Designing a nanobody against hydroxymethylglutaryl-CoA reductase

The target is hydroxymethylglutaryl-CoA reductase from an Anaerolineae bacterium, possibly a single domain of it.

Target sequence: MSAVPSFLLKKLYLKGSLRNTERGFEFRIKNTLAPGTIVGLASLRVDGREVPLEVVTVAWEGGEARAAEVSPESPLSFGLNVEATLRVEGEQLPAGAHQISLTVVTKEVGKLTIPIADSV

Starting nanobody, numbered sequentially along the chain: QVQLVESGGGLVQAGGSLRLSCAASGFTISGSHSYWYRQAPGKEREWVAAILAGDDETRYADSVKGRFTISRDNAKNTVYLQMNSLKPEDTAVYYCNVLKAVNDKYSEQYWGQGTQVTVSA

Structure prediction before any mutation:
Amino acid sequence: MSAVPSFLLKKLYLKGSLRNTERGFEFRIKNTLAPGTIVGLASLRVDGREVPLEVVTVAWEGGEARAAEVSPESPLSFGLNVEATLRVEGEQLPAGAHQISLTVVTKEVGKLTIPIADSV
Amino acid sequence: QVQLVESGGGLVQAGGSLRLSCAASGFTISGSHSYWYRQAPGKEREWVAAILAGDDETRYADSVKGRFTISRDNAKNTVYLQMNSLKPEDTAVYYCNVLKAVNDKYSEQYWGQGTQVTVSA
């Protein structure tokens, strides 16, 4: 059981932000919880299928990082109200509803899984 | 020094009521989201209620909706859990928790020591 209630984790997802791009798809999150330090991305799953983190980029105002390179030695600062885009290269999503889960590892509270439900 | 201290637990008959307190020192509790958790013997700790920083928005686990009320008294720097219509299933150690910002980049998690609630038939 996560130390953060699921209703707060759901609020991190920016509803309506899931969309296809020329090279795959993307979605956005906003930190509405507390200032934090991301020391890794543990997984990204789309409709139950795991996405290799090597094809995932985290972008924010002022920078970007490859998801697979985020580590305790190269962490991401994720301050309060900061927005980040998760860009995924690969197949676009079929039209319709999708279930996505993003699991990150934080210094403050350990693993958190952000549940995302949206449509393209 | 940041500290959270729970009180108000005890033994109560089913159908009864208790009010738990979580007194904060070393920081202003209204500046952080505050949570109540509970842990029954042999079970994982589970979330019970939350009161959000600033605006007093509250949320509850389904198992306690309509029976428990979380509130905050900013003058006393204290969060409360009013527990009504108690059931034996509510028997647990109740913990107060906050995730407090230290600066604009980092937070720290704090727990109280817990207070025992025992509900007898």

All structures and effects on binding described here are computed, not measured.

Trial 1. Problem: What happens when the binder's glutamate 57, in CDR2, and asparagine 103, in CDR3, both change to aspartate? Solution: Predicted affinity is lower, so the starting design remains the current lead. Glu57 forms a salt bridge with the target's Lys11, whereas the shorter Asp57 hardly reaches it. Position 103 only grazes the target's Pro35 in either form. Losing the salt bridge may matter, but this trial cannot separate the two changes.

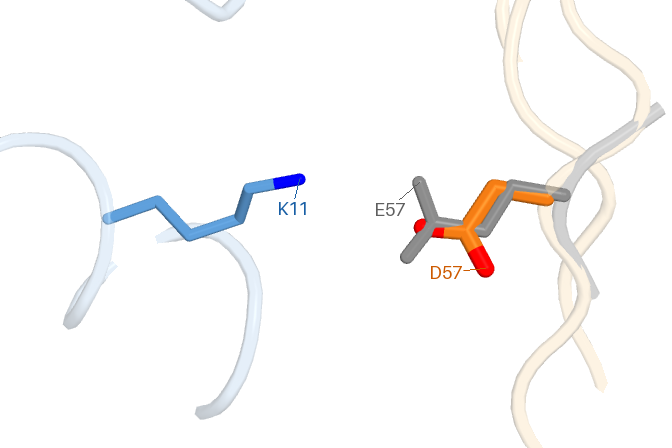
Glutamate 57 to aspartate beside the target's Lys11, with the old side chain in gray, the new one in orange and target residues in blue. Dashes in these pictures mark polar contacts in a single prediction; some don't hold up in repeat predictions, and the text doesn't count them.

Trial 2. Problem: How does the binder fare with asparagine 103 to aspartate alone? Solution: Computed binding goes down, and the change is dropped. The faint contact with the target's Pro35 persists, but the backbone of the binder's Ser107 loses its hydrogen bond to the target's Glu108. The added negative charge may unsettle CDR3 near that acidic residue. The first result therefore cannot simply be blamed on Asp57.

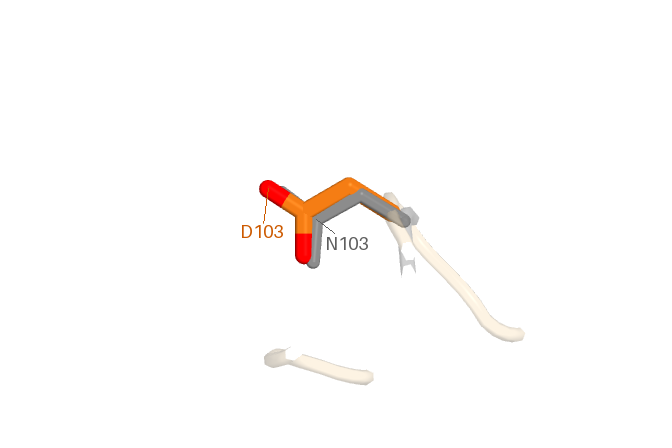
Asparagine 103 to aspartate, with no target residue close enough to be drawn.

Trial 3. Problem: What follows from changing lysine 105 to glycine in the binder's CDR3? Solution: Predicted affinity is much lower, and the current lead stays. Lys105 only brushes the target's Pro35, Gly36, Thr37 and Ser77, yet the variant cannot be placed reliably on the target. Such light contacts do not explain the loss, though glycine may make the loop too flexible.

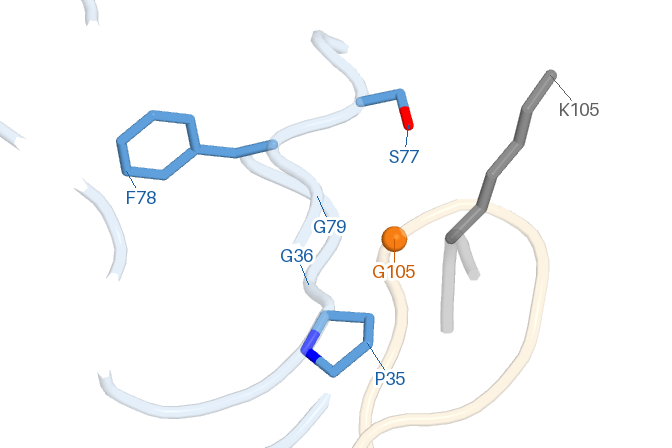
Lysine 105 to glycine, overlaid on the earlier pose, near the target's Pro35, Gly36 and Ser77.

Trial 4. Problem: What does serine 107 to tyrosine do in the same loop? Solution: It is computed to be strongly unfavorable and is discarded. The binder's Ser107 hydrogen-bonds to the backbone of the target's Pro35, and its own backbone bonds to the target's Glu108. With tyrosine, no convincing complex emerges. A large ring probably cannot fit where a small hydroxyl sits against the target's main chain.

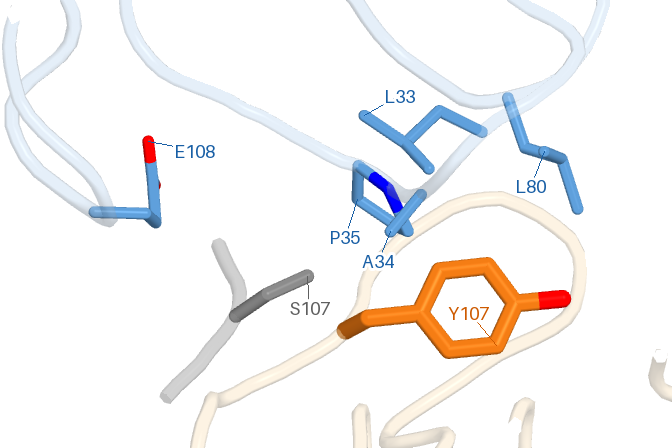
Serine 107 to tyrosine, overlaid on the earlier pose, near the target's Ala34, Pro35 and Glu108.

Trial 5. Problem: What is the effect of changing the binder's glutamate 108, in CDR3, to arginine? Solution: Computed binding goes up, and this variant becomes the current lead. Neither side chain touches the target consistently, and the binder's Leu99 even loses its packing against the target's Val109. Contacts thus leave the gain unexplained. Reversing the charge might suit the target's own Glu108 at a distance, or alter the loop's shape.

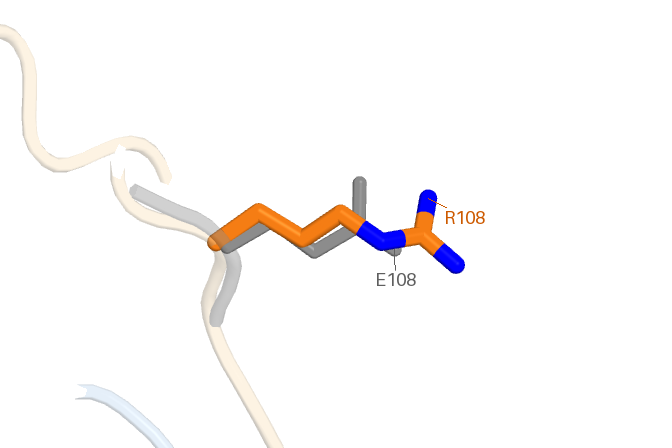
The binder's glutamate 108 to arginine, with no target residue near enough to be shown.

Trial 6. Problem: How does the current lead respond to serine 107 to alanine? Solution: Computed binding falls sharply, so serine stays. The binder's Ser107 holds the backbone of the target's Pro35 through both its main chain and its hydroxyl, while the alanine variant has no dependable binding position. Alanine is small enough to fit, which points to the missing hydroxyl as the cause.

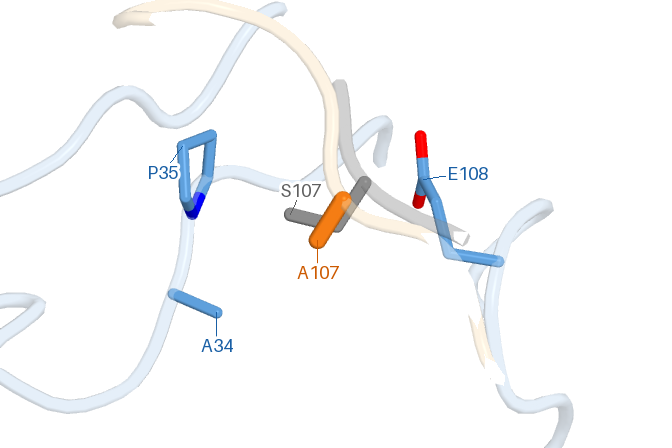
Serine 107 to alanine beside the target's Ala34, Pro35 and Glu108.

Trial 7. Problem: What comes of tyrosine 106 to aspartate in the binder's CDR3? Solution: Predicted affinity is far lower, and the change is set aside. Tyr106 lightly touches the target's Pro35, Gly36, Thr37 and Glu108; with aspartate, the placement of the binder becomes uncertain. The ring may support the loop, and a negative charge near the target's Glu108 could add repulsion.

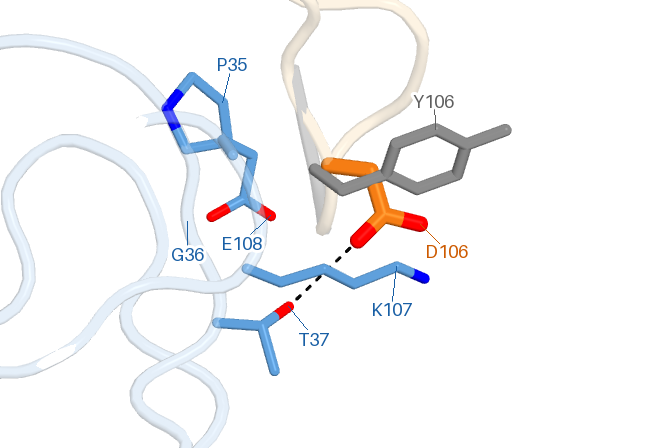
Tyrosine 106 to aspartate near the target's Pro35, Thr37, Lys107 and Glu108.

Trial 8. Problem: What happens with alanine 50 to glycine in the binder's CDR2? Solution: The change is computed to be highly unfavorable and is not kept. The methyl group of Ala50 rests against the target's Phe7, whereas Gly50 makes no lasting contact. Removing it probably leaves a gap beside the aromatic ring and may loosen the binder's backbone.

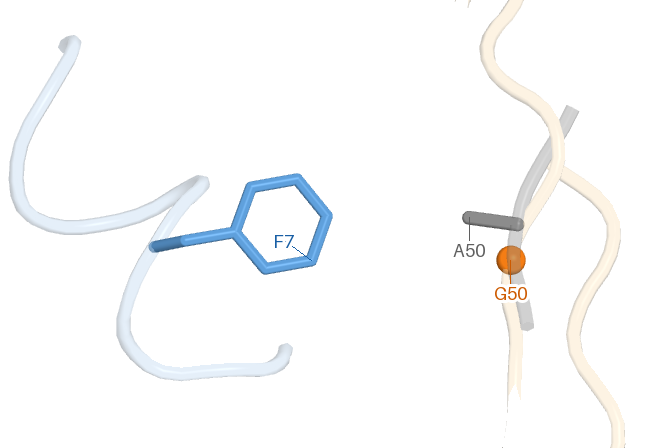
Alanine 50 to glycine next to the target's Phe7.

Trial 9. Problem: How do lysine 105 to alanine and tyrosine 106 to asparagine act together in the binder? Solution: Computed binding goes down, leaving the current lead in place. Lys105 makes a backbone-to-backbone hydrogen bond with the target's Gly36, but Ala105 merely skims that stretch. Asn106, like tyrosine, touches the target only lightly. The lost bond suggests a shifted loop, although neither change can be singled out.

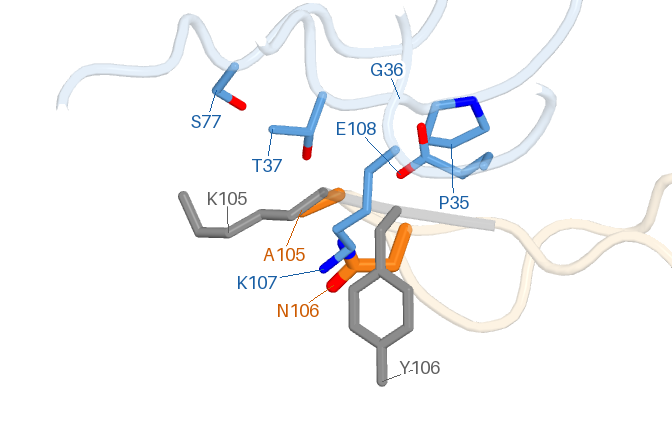
Lysine 105 to alanine and tyrosine 106 to asparagine near the target's Pro35, Gly36, Thr37 and Glu108.

Trial 10. Problem: What does the binder's alanine 50 to arginine do? Solution: Predicted affinity is much lower, and alanine is retained. The packing of Ala50 against the target's Phe7 gives way to a complex that cannot be modelled with confidence. A long, charged side chain probably crowds this hydrophobic spot, with the target's positive Lys11 nearby. Taken with the glycine result, this suggests a space suited to a methyl group.

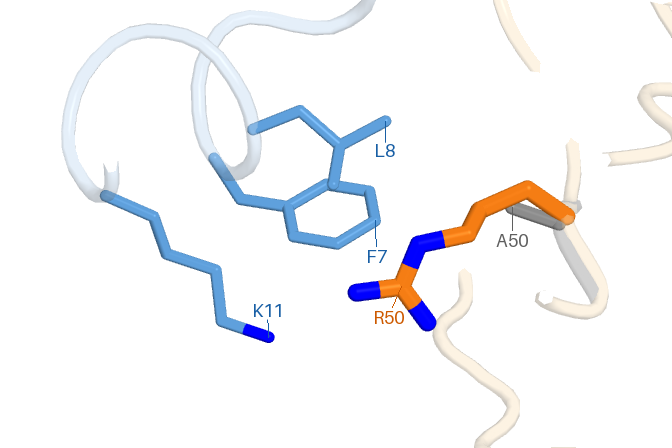
Alanine 50 to arginine, overlaid on the earlier pose, near the target's Phe7, Leu8 and Lys11.

Trial 11. Problem: What is the result of serine 107 to isoleucine in the binder? Solution: This is computed to be very unfavorable, so the current lead stands. Serine's hydrogen bonds to the target's Pro35 are replaced by no clear binding arrangement. Isoleucine lacks a hydroxyl and adds branched bulk, both likely drawbacks so close to the target's backbone.

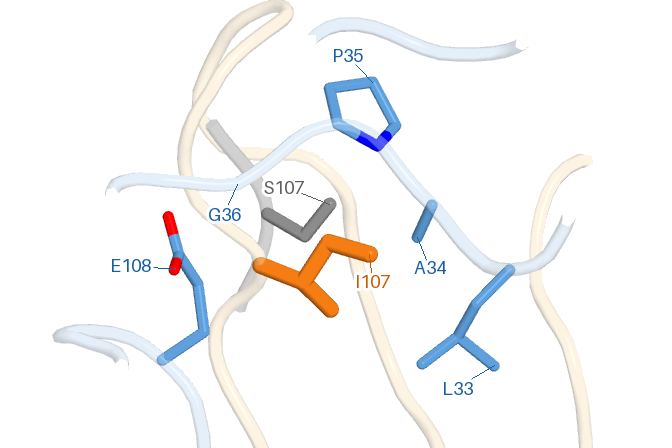
Serine 107 to isoleucine, overlaid on the earlier pose, near the target's Ala34, Pro35 and Glu108.

Trial 12. Problem: What happens when the binder takes leucine 52 to isoleucine in CDR2 and glutamine 109 to asparagine in CDR3? Solution: Predicted affinity is higher, and both changes pass into the current lead. Ile52 lies against the target's helical Phe7 and Leu8, as leucine does, and Asn109 keeps glutamine's contact with the target's Val109. Each preserves the chemistry while altering the shape. The fit may be snugger, but the unchanged partners do not reveal which change helps.

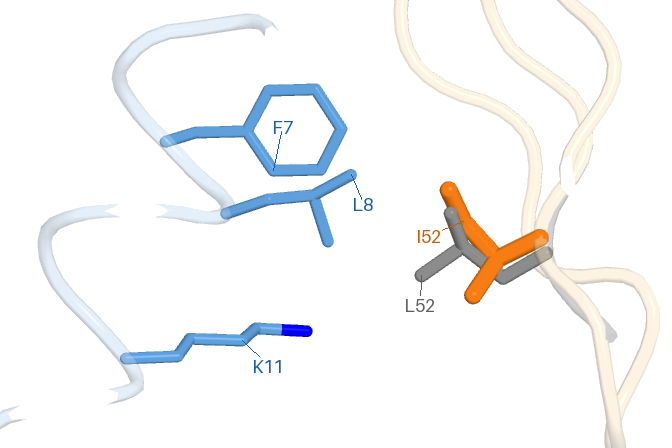
Leucine 52 to isoleucine beside the target's Phe7, Leu8 and Lys11.

Trial 13. Problem: How does asparagine 109 to phenylalanine affect the binder? Solution: Computed binding drops steeply, and asparagine stays. Asn109 sits against the target's Val109, but the phenylalanine variant finds no trustworthy placement. Although valine is a hydrophobic partner, a space that accepts glutamine or asparagine may be too tight for a rigid ring.

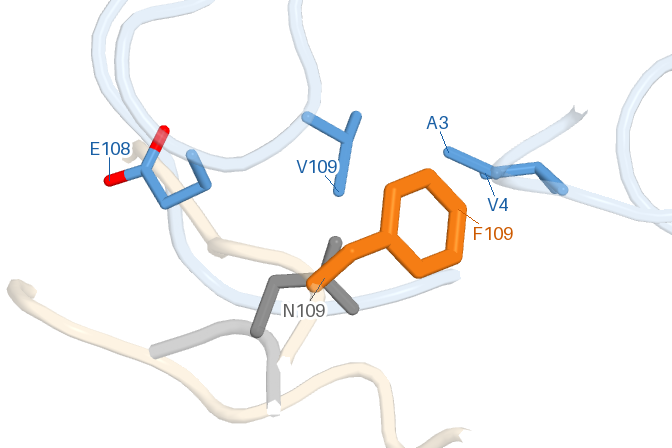
Asparagine 109 to phenylalanine, overlaid on the earlier pose, near the target's Ala3, Val4 and Val109.

Trial 14. Problem: What follows from glutamate 57 to arginine together with serine 107 to threonine in the binder? Solution: The pair is computed to be strongly unfavorable and is dropped. In the current lead, Glu57 forms a salt bridge with the target's Lys11, and Ser107 hydrogen-bonds to the target's Pro35 and Glu108. The variant yields no reliable complex. Arginine could repel Lys11, while threonine keeps a hydroxyl but adds a methyl that could crowd the site. Either or both may be responsible.

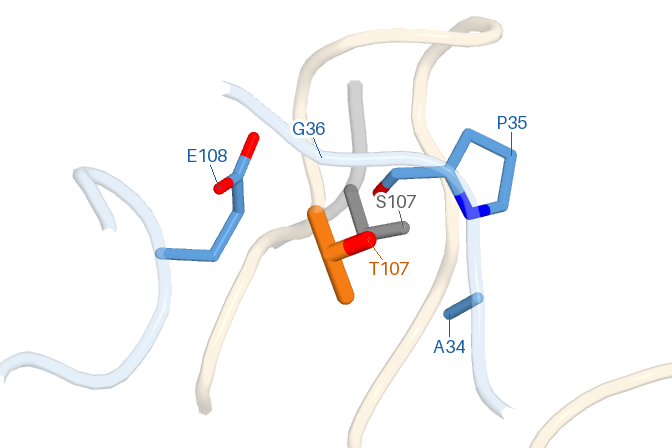
Serine 107 to threonine, overlaid on the earlier pose, near the target's Ala34, Pro35 and Glu108.

Trial 15. Problem: What does tyrosine 35 to isoleucine do in the binder's CDR1? Solution: Computed binding goes up, and the variant becomes the current lead. Tyr35 contacts the target's Pro5 and Leu8, while Ile35 keeps only Pro5. Elsewhere, the binder's Leu99 regains the target's Val109, and the backbone of Ser107 loses its bond to the target's Glu108. The smaller hydrophobic side chain may let the surfaces settle together more comfortably.

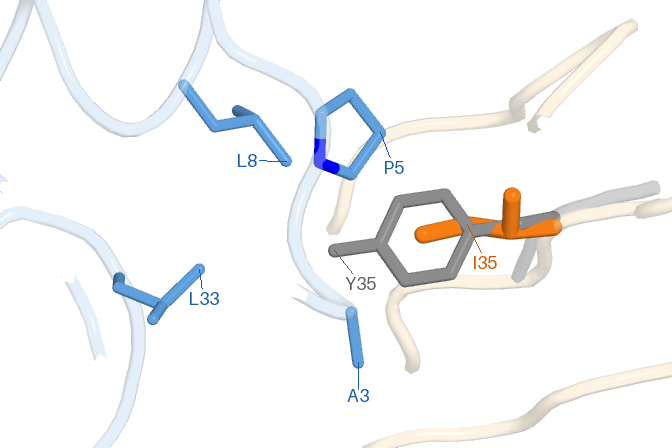
Tyrosine 35 to isoleucine near the target's Ala3, Pro5, Leu8 and Leu33.

The best design overall carries tyrosine 35 to isoleucine, leucine 52 to isoleucine, glutamate 108 to arginine and glutamine 109 to asparagine. Its predicted affinity is far higher than at the start, and its interface is modelled with confidence.

Final sequence: QVQLVESGGGLVQAGGSLRLSCAASGFTISGSHSIWYRQAPGKEREWVAAIIAGDDETRYADSVKGRFTISRDNAKNTVYLQMNSLKPEDTAVYYCNVLKAVNDKYSRNYWGQGTQVTVSA

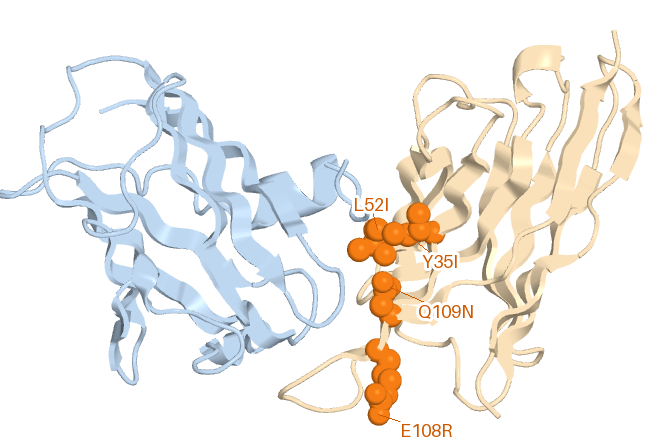
The final complex, with the target in pale blue, the binder in pale orange and the side chains that differ from the start as orange spheres.

What does this target want from a binder? The predictions favor a close, mostly hydrophobic fit around the target's Pro5, Phe7 and Leu8, supplied by the binder's Ile35, Trp47, Ala50 and Ile52, with Arg59 also lying against Phe7. Position 50 does best with alanine, and position 35 prefers isoleucine to tyrosine. The binder's Leu99, Ala101 and compact Asn109 cover the patch formed by the target's Leu33, Ala34, Pro35 and Val109.

The predictions also favor hydrogen bonds to the target's backbone: from the binder's Tyr37 to Ala3, His33 to Leu33, Lys105 to Gly36 and, notably, the small, polar Ser107 to Pro35. They favor arginine over glutamate at binder position 108, despite its lack of steady contact. The case for the binder's Glu57 is less certain, since it is never changed alone and its salt bridge is not among the final contacts. The things to avoid are glycine at binder positions 50 and 105, aspartate at 103 and 106, bulky side chains at 50, 107 and 109, and loss of the hydroxyl at 107.